Biochemist: The target ends in a tyrosine, at the tip of its last strand and right in the binding site. It is a bacterial DUF5615 domain-containing protein, and its partner is a 66-residue minibinder.

Target: MNFLIDAQLPPALAHLIISLGHHAVHVEDATLLLATDKAIWDYAVQHQHMIITKDEDFKNMLLLATTSRTPVVWVRIGNCSNAALTRWLLPLFPQVLEYLRQGEYLIELY

Starting binder: QPASRRASAGNGRYWRIEPDPAMDDASLEYAIRVLEEALEAGLPGPYAAELREIYEELLEERRRRQ

Predicted structure:
């Protein structure tokens, strides 16, 4: 699977996903750190990247899409350290990956 | 184990996953294993330090459960 990690999430998360045998890039490393959410969405759709984000905008773009779309993993955790976020998110990955493999387009983690 | 359920929104259905606030032993061991493999494979220095800190926190948690 091929993932794009949004700015609110740590770059280390992309490296963890790579260690699990997938492709991942953080928006900082894709030169998208200053891009609008629309530009990030268009990039992800064009390159078939699944988006991991804390931002509701990508969920809304997914639900409004009529032709081309990509899966969105919407992380609804409050403000926390990168360490706390990673500790919280990492054990959820087997279920997230399984639902994405089954063809689900929206996964909300709350 | 995390709870999950299917929901309906917009043009289809989706999954909502509620994390277990108390990480079960299987999830703890999984997280430890993934971090061990990532650190062993080599990572850029700043990311390696951050992941090592998390890894040591998880090892301490495993020790507390024994």
């Amino acid at each position: 699977m091929n993932f794009l990690i949004d700015a609110q999430l740590p770059p280390a998360l992309a490296h963890l996903i790579i260690s699990l045998g997938h492709h991942a890039v953080h928006v900082e490393d894709a030169t998208l750190l200053l891009a609008t959410d629309k530009a990030i969405w268009d990039y992800a759709v064009q390159h078939q990247h699944m988006i991991i984000t804390k931002d509701e905008d990508f969920k809304n773009m997914l639900l409004l899409a009529t032709t081309s779309r990509t899966p969105v993993v919407w992380v609804r955790i409050g403000n926390c350290s990168n360490a706390a976020l990673t500790r919280w998110l990492l054990p959820l990955f087997p279920q997230v990956l399984e639902y994405l493999r089954q063809g689900e387009y929206l996964i909300e983690l709350y | 184990q995390p709870a999950s359920r299917r929901a309906s929104a917009g043009n289809g259905r989706y999954w909502r996953i509620e994390p277990d606030p108390a990480m079960d032993d299987a999830s703890l061991e999984y997280a430890i294993r993934v971090l061990e493999e990532a650190l062993e494979a080599g990572l850029p220095g700043p990311y390696a330090a951050e992941l090592r800190e998390i890894y040591e926190e998880l090892l301490e948690e495993r020790r507390r459960r024994q």

How do they meet?

Structural biologist: The binder's strand pairs with the target's last strand, which ends at Y110, while its second and third helices rest against target helices. Every structure here is predicted, and every verdict on binding is computed from those structures rather than measured.

Biochemist: I only have budget for variants that improve binding. Does I54V qualify? Binder I54, in the third helix, touches target A83 and T86.

Structural biologist: It qualifies; predicted binding goes up. Valine keeps those neighbors and adds target R87, so a shorter nonpolar side chain may let the helices settle together. This becomes the parent sequence, our best so far and the basis for further edits.

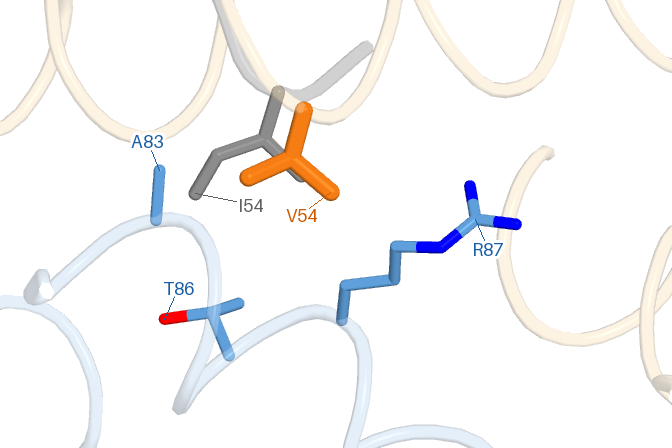
I54V beside target A83, T86 and R87, with the old side chain gray, the new one orange and target residues blue. Each close-up shows one of several predicted models, with close polar atoms joined by dashes; a bond that most other predictions lack is treated as absent in the text.

Biochemist: Binder P19, just past the strand, lies against target W88, L92 and Y110. What happens to binding in the P19A variant?

Structural biologist: It is predicted to rise sharply. Alanine stays against W88 and L92 and forms a backbone hydrogen bond with Y110. Proline lacks an amide hydrogen, so replacing it probably lets the strand pairing extend. P19A joins the parent sequence.

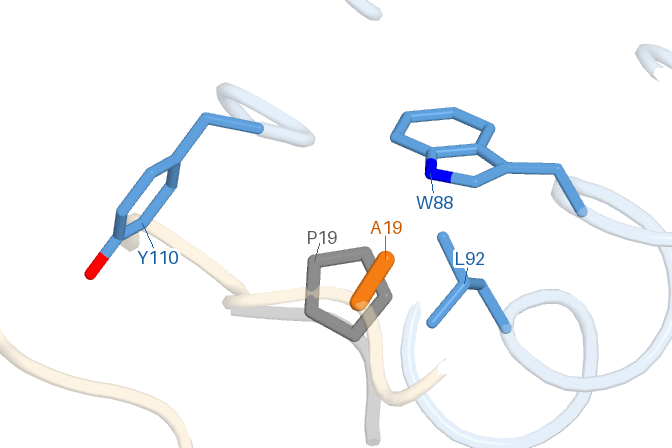
P19A with target W88, L92 and Y110.

Biochemist: In the binder's strand, W15 contacts target Y99 and E104 and pairs its backbone with L106 and E108. Is binding preserved with W15I?

Structural biologist: Yes, essentially preserved in the prediction. Isoleucine keeps all of that and adds target I107, suggesting that the large ring is dispensable. The parent sequence stays as it is.

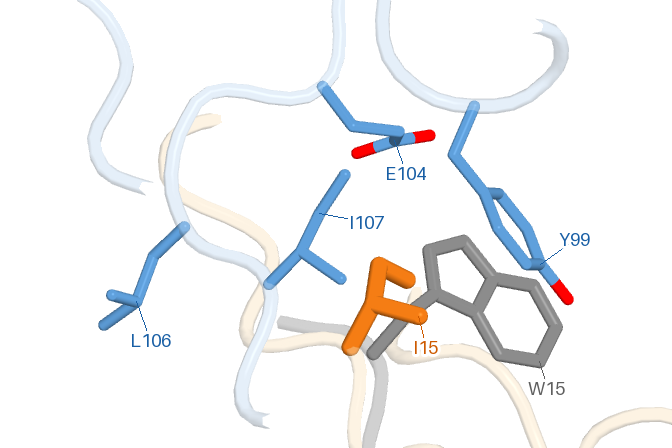
W15I with target Y99, E104, L106 and I107.

Biochemist: Binder P2, in the first helix, touches target L92 and Q95, with a backbone hydrogen bond to Q95. Does P2W make the binder stickier?

Structural biologist: No, less sticky in the model, so we leave it out. Tryptophan lies against target P91 and L92 and loses Q95. Its bulk may fit poorly here.

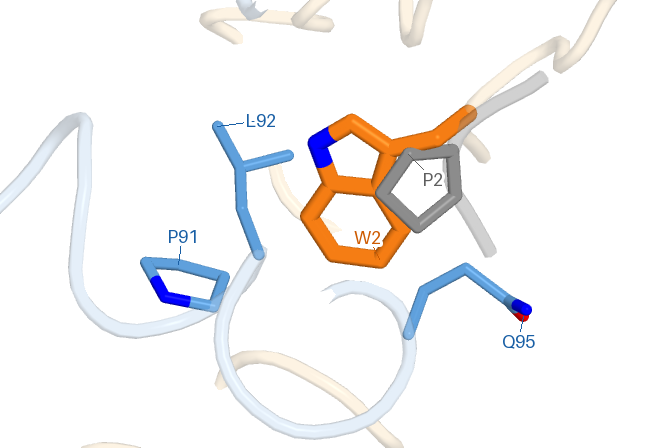
P2W with target P91, L92 and Q95.

Biochemist: Is P2A, replacing that same proline beside target L92 and Q95, an improvement over the parent sequence?

Structural biologist: No, it's predicted to be on par and isn't kept. Alanine retains only the backbone bond to Q95. Proline's packing thus seems to matter little, which points to tryptophan itself as the earlier problem.

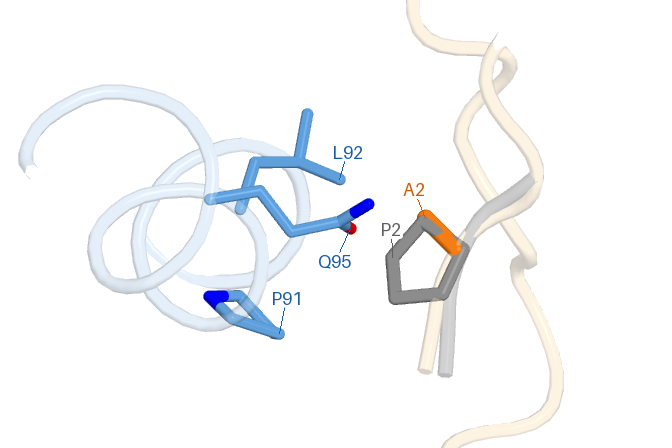
P2A with target P91, L92 and Q95.

Biochemist: Binder R5 grazes target Y110, while strand residue Y14 touches target L106 and hydrogen-bonds to E108. What's your best estimate for R5M/Y14W: does it strengthen, weaken or preserve binding?

Structural biologist: Preserves it, by this estimate. Methionine finds no lasting partner. Tryptophan keeps the tyrosine's contacts and adds target K59, L63 and W74, but binder P2 loses its own. The changes may offset each other, and neither edit is kept.

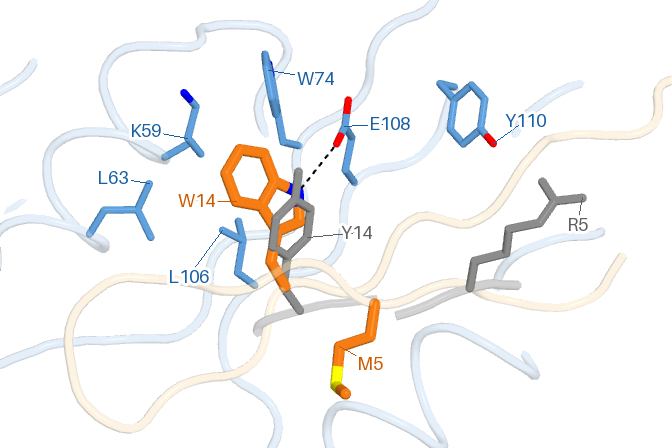
R5M/Y14W with target K59, L63, W74, L106, E108 and Y110.

Biochemist: Binder W15 sits by target Y99 and E104, and V54 by target A83, T86 and R87. Does W15I/V54Q earn a place in my budget?

Structural biologist: It doesn't; predicted binding drops steeply. Isoleucine behaves as before, while glutamine hydrogen-bonds to T86, reaches target N82 and loses R87. Since W15I alone is neutral, the likely cause is a longer, polar side chain where a compact nonpolar one fits.

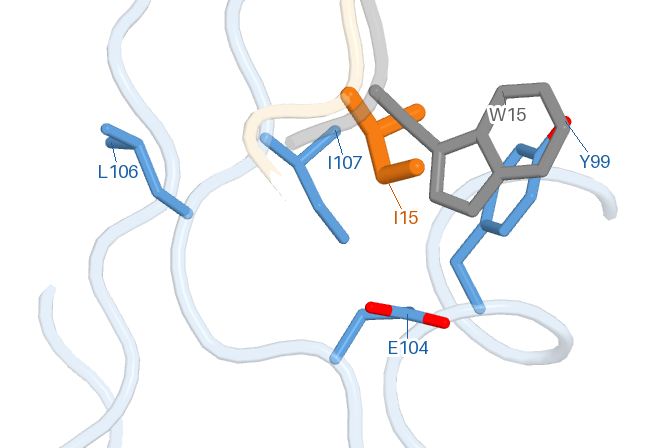
The W15I edit of this design, with target Y99, E104, L106 and I107.

Biochemist: Binder A19 nestles against target W88 and L92, and E50, in the third helix, hydrogen-bonds to target N82. What happens with A19S/E50Q?

Structural biologist: Predicted binding goes down, so both are set aside. Serine adds hydrogen bonds to W88 and the backbone of target Y110, while glutamine only brushes target P10, A12 and N82. Burying a hydroxyl could be costly, as could losing the N82 bond; this design can't separate them.

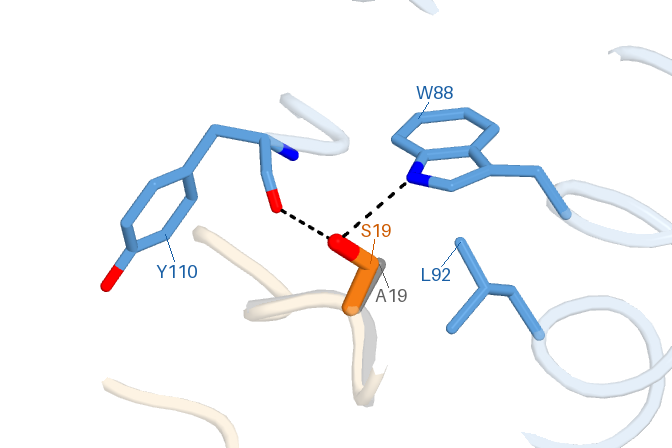
The A19S edit of this design, with target W88, L92 and Y110.

Biochemist: Binder Y30, in the second helix, covers target L90, F93 and P94. Is binding preserved with Y30K?

Structural biologist: No, it's greatly reduced in the prediction, and we keep tyrosine. Lysine only skims target L90, P91 and P94, and binder A31 loses L90 too. A flexible, charged side chain is probably a poor cover for this nonpolar patch.

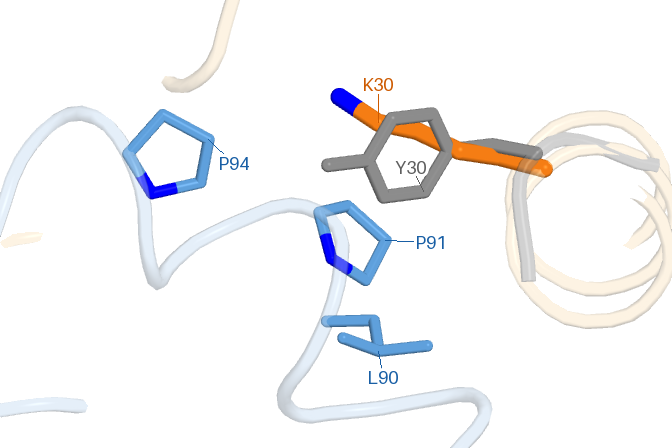
Y30K with target L90, P91 and P94, the old binder laid onto the new pose.

Biochemist: One turn along, binder V34 touches target L20 and L90. Does V34A make it stickier?

Structural biologist: No, about equally sticky as modelled, so valine stays. Alanine keeps L90 and loses L20, while binder A41 picks up target S19 and binder Y47 changes partners. Those adjustments may compensate.

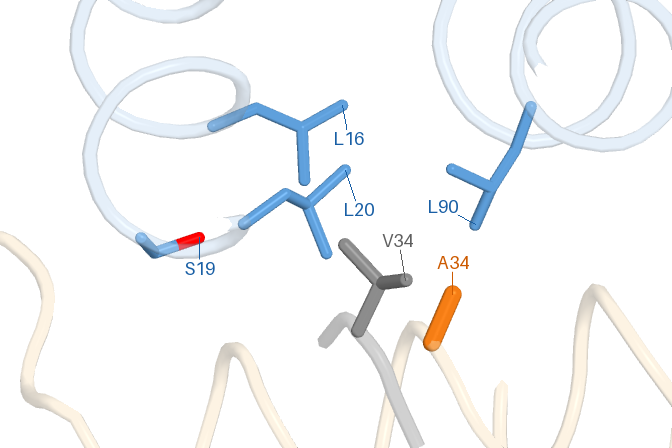
V34A with target L16, S19, L20 and L90.

Biochemist: Binder W15 contacts target Y99 and E104, A31 touches target L90, and E50 bonds to target N82. Is W15I/A31S/E50I an improvement over the parent sequence?

Structural biologist: Yes, a predicted improvement, and all three are carried forward. Binder I15 adds target I107, S31 still touches L90, and I50 trades the hydrogen bond for packing against target N82 and A83. W15I alone is neutral, so the gain probably involves the other edits, but neither is isolated.

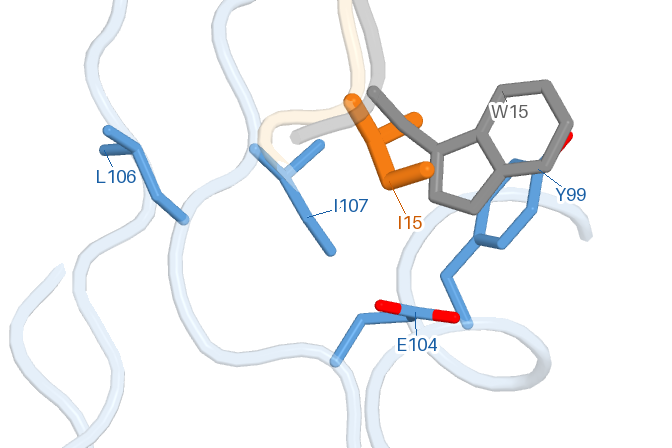
The W15I edit of this design, with target Y99, E104, L106 and I107.

Biochemist: Binder R5 now has no regular partner, Y30 lies on target L20, L90 and P94, and second-helix E37 grazes target S19. What's your estimate for R5L/Y30P/E37D?

Structural biologist: It weakens binding greatly, by this estimate, and is discarded. Leucine stays unengaged, aspartate still grazes S19, and proline loses the tyrosine's contacts. I suspect Y30P, which removes the ring and could distort the helix, though the edits come together.

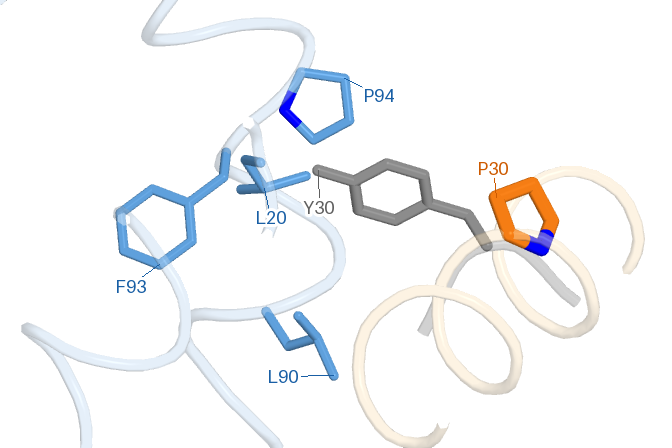
The Y30P edit of this design, with target L20, L90, F93 and P94.

Biochemist: Binder L51, in the third helix, contacts target A12 and L16. Does L51F qualify for my budget?

Structural biologist: It doesn't; predicted binding is flat. Phenylalanine keeps both and reaches target T86. There seems to be room for a ring, without a clear benefit, so the parent sequence stands.

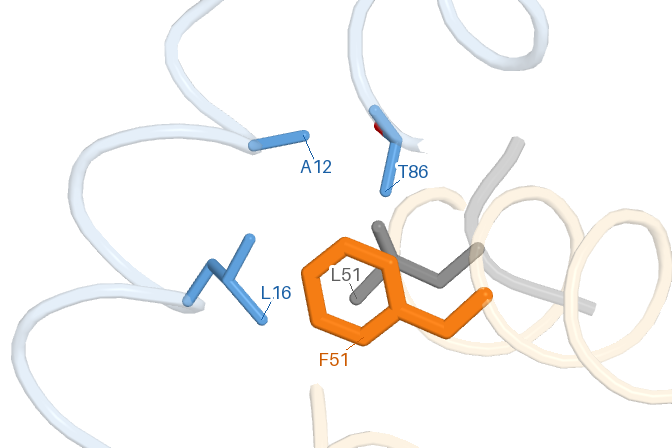
L51F with target A12, L16 and T86.

Biochemist: What happens with P2A/L51F? Binder P2 is now clear of the target, and L51 still meets target A12 and L16.

Structural biologist: Binding likely stays put, according to the model. Alanine makes no lasting contact, and phenylalanine again adds target T86. That matches each edit's neutral showing alone, and the pair isn't adopted.

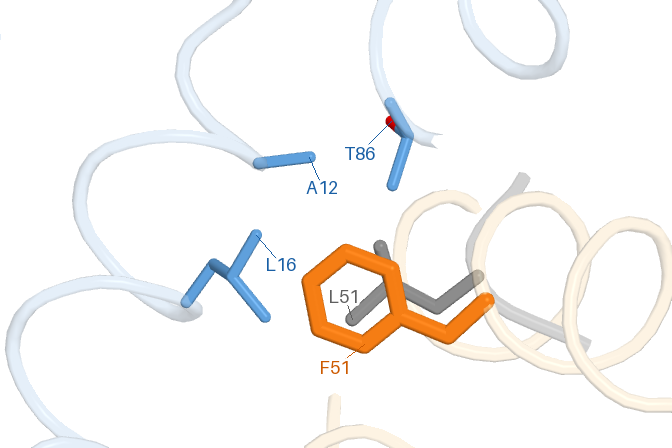
The L51F edit of this design, with target A12, L16 and T86.

Biochemist: Binder Y47 touches target P11, A12 and H15, a helical turn from where L51 meets target A12 and L16. Is binding preserved with Y47A/L51F?

Structural biologist: Preserved and improved, in the prediction, giving a new parent sequence. Alanine keeps A12 and H15, phenylalanine adds target T86, and binder P44 reaches H15. Since L51F alone is neutral, removing the tyrosine seems to matter, perhaps by relieving crowding. Whether that needs the phenylalanine is unknown.

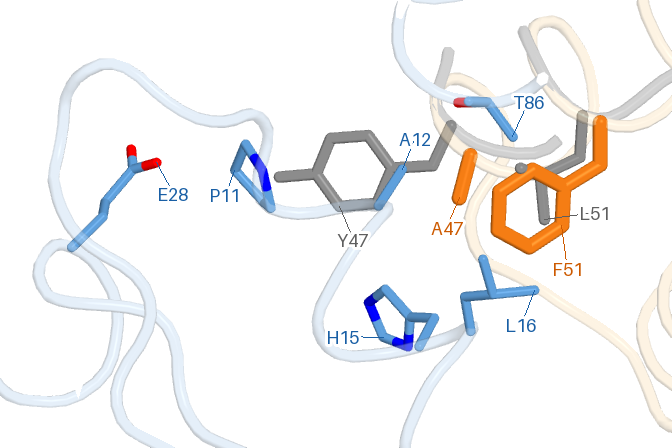
Y47A/L51F with target P11, A12, H15, L16, E28 and T86.

Biochemist: Binder G12, in the loop before the strand, hardly reaches target E104. Does G12Y make it stickier?

Structural biologist: No, it's predicted to be about equally sticky, so glycine stays. Tyrosine hydrogen-bonds to the backbone of target L62 and touches L62, L63, R69, Y105 and L106. The contacts don't explain why nothing is gained.

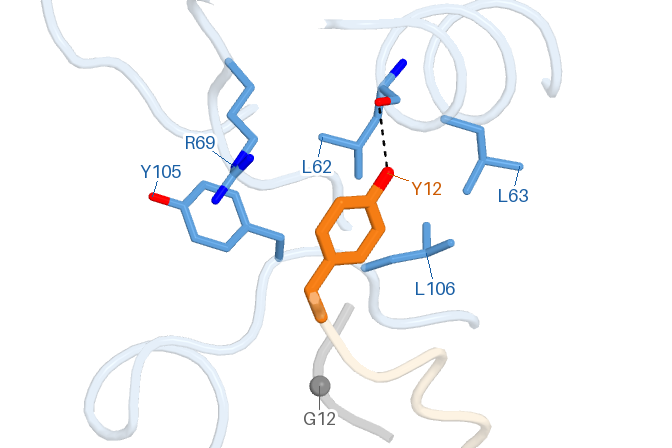
G12Y with target L62, L63, R69, Y105 and L106, the old binder laid onto the new pose.

Biochemist: Binder R16, in the strand, forms a salt bridge with target E108 and lies against Y110, though it is also near the positive target R76. Is R16D an improvement?

Structural biologist: No, it's a predicted step backward, and arginine stays. Aspartate still touches Y110 but puts a negative charge beside E108, and binder Y14 loses its hydrogen bond to that glutamate. Turning attraction into repulsion is the likely reason.

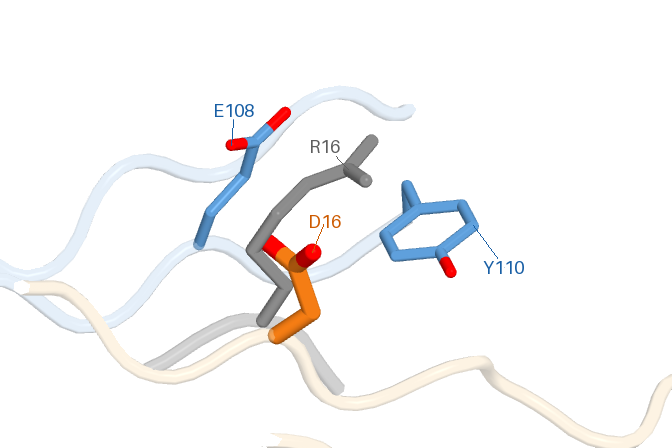
R16D with target E108 and Y110.

Biochemist: Binder A9, in the first helix, has no lasting target contact. Would you estimate that A9I strengthens, weakens or preserves binding?

Structural biologist: Preserves it, by this estimate, and it isn't kept. Isoleucine reaches target K59 and L63, but this rim of the site appears to offer little.

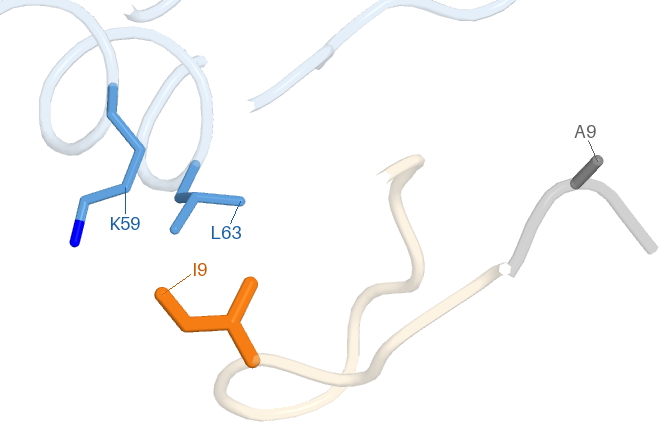
A9I with target K59 and L63, the old binder laid onto the new pose.

Biochemist: Which design is best overall?

Structural biologist: The one carrying W15I/P19A/A31S/Y47A/E50I/L51F/I54V. Its modelled interface is confident, and it is predicted to bind far better than the start.

Final binder: QPASRRASAGNGRYIRIEADPAMDDASLEYSIRVLEEALEAGLPGPAAAIFREVYEELLEERRRRQ

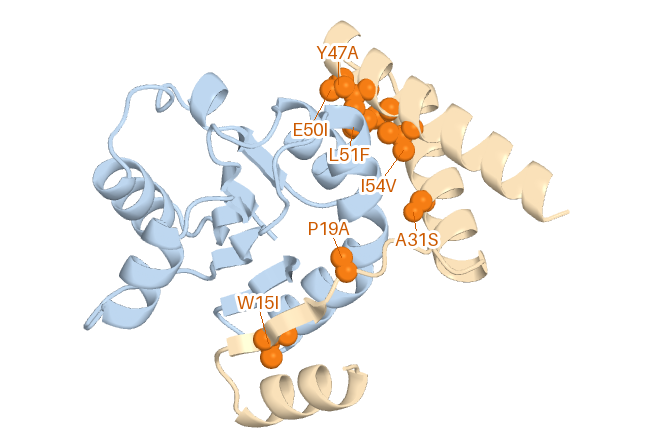
The whole final complex, with the target pale blue, the binder pale orange and side chains that differ from the start as orange spheres.

Biochemist: So what does this target want from a binder?

Structural biologist: The predictions favor a strand that pairs with target L106 through Y110, with alanine rather than proline at binder position 19. Along it, they favor nonpolar side chains at 15 and 17 against target Y99 and I107, and arginine at 16 facing target E108.

On the binder's helices, they favor tyrosine at 30 over target L90 and P94, and compact valine at 54 against target A83, T86 and R87. Small alanine at 47 does well alongside phenylalanine at 51, as does isoleucine at 50 in combination with other edits.

They argue against bulk at binder position 2, aspartate at 16, lysine and probably proline at 30, and probably glutamine at 54. Extra contacts around target K59 and L63 bring no predicted gain.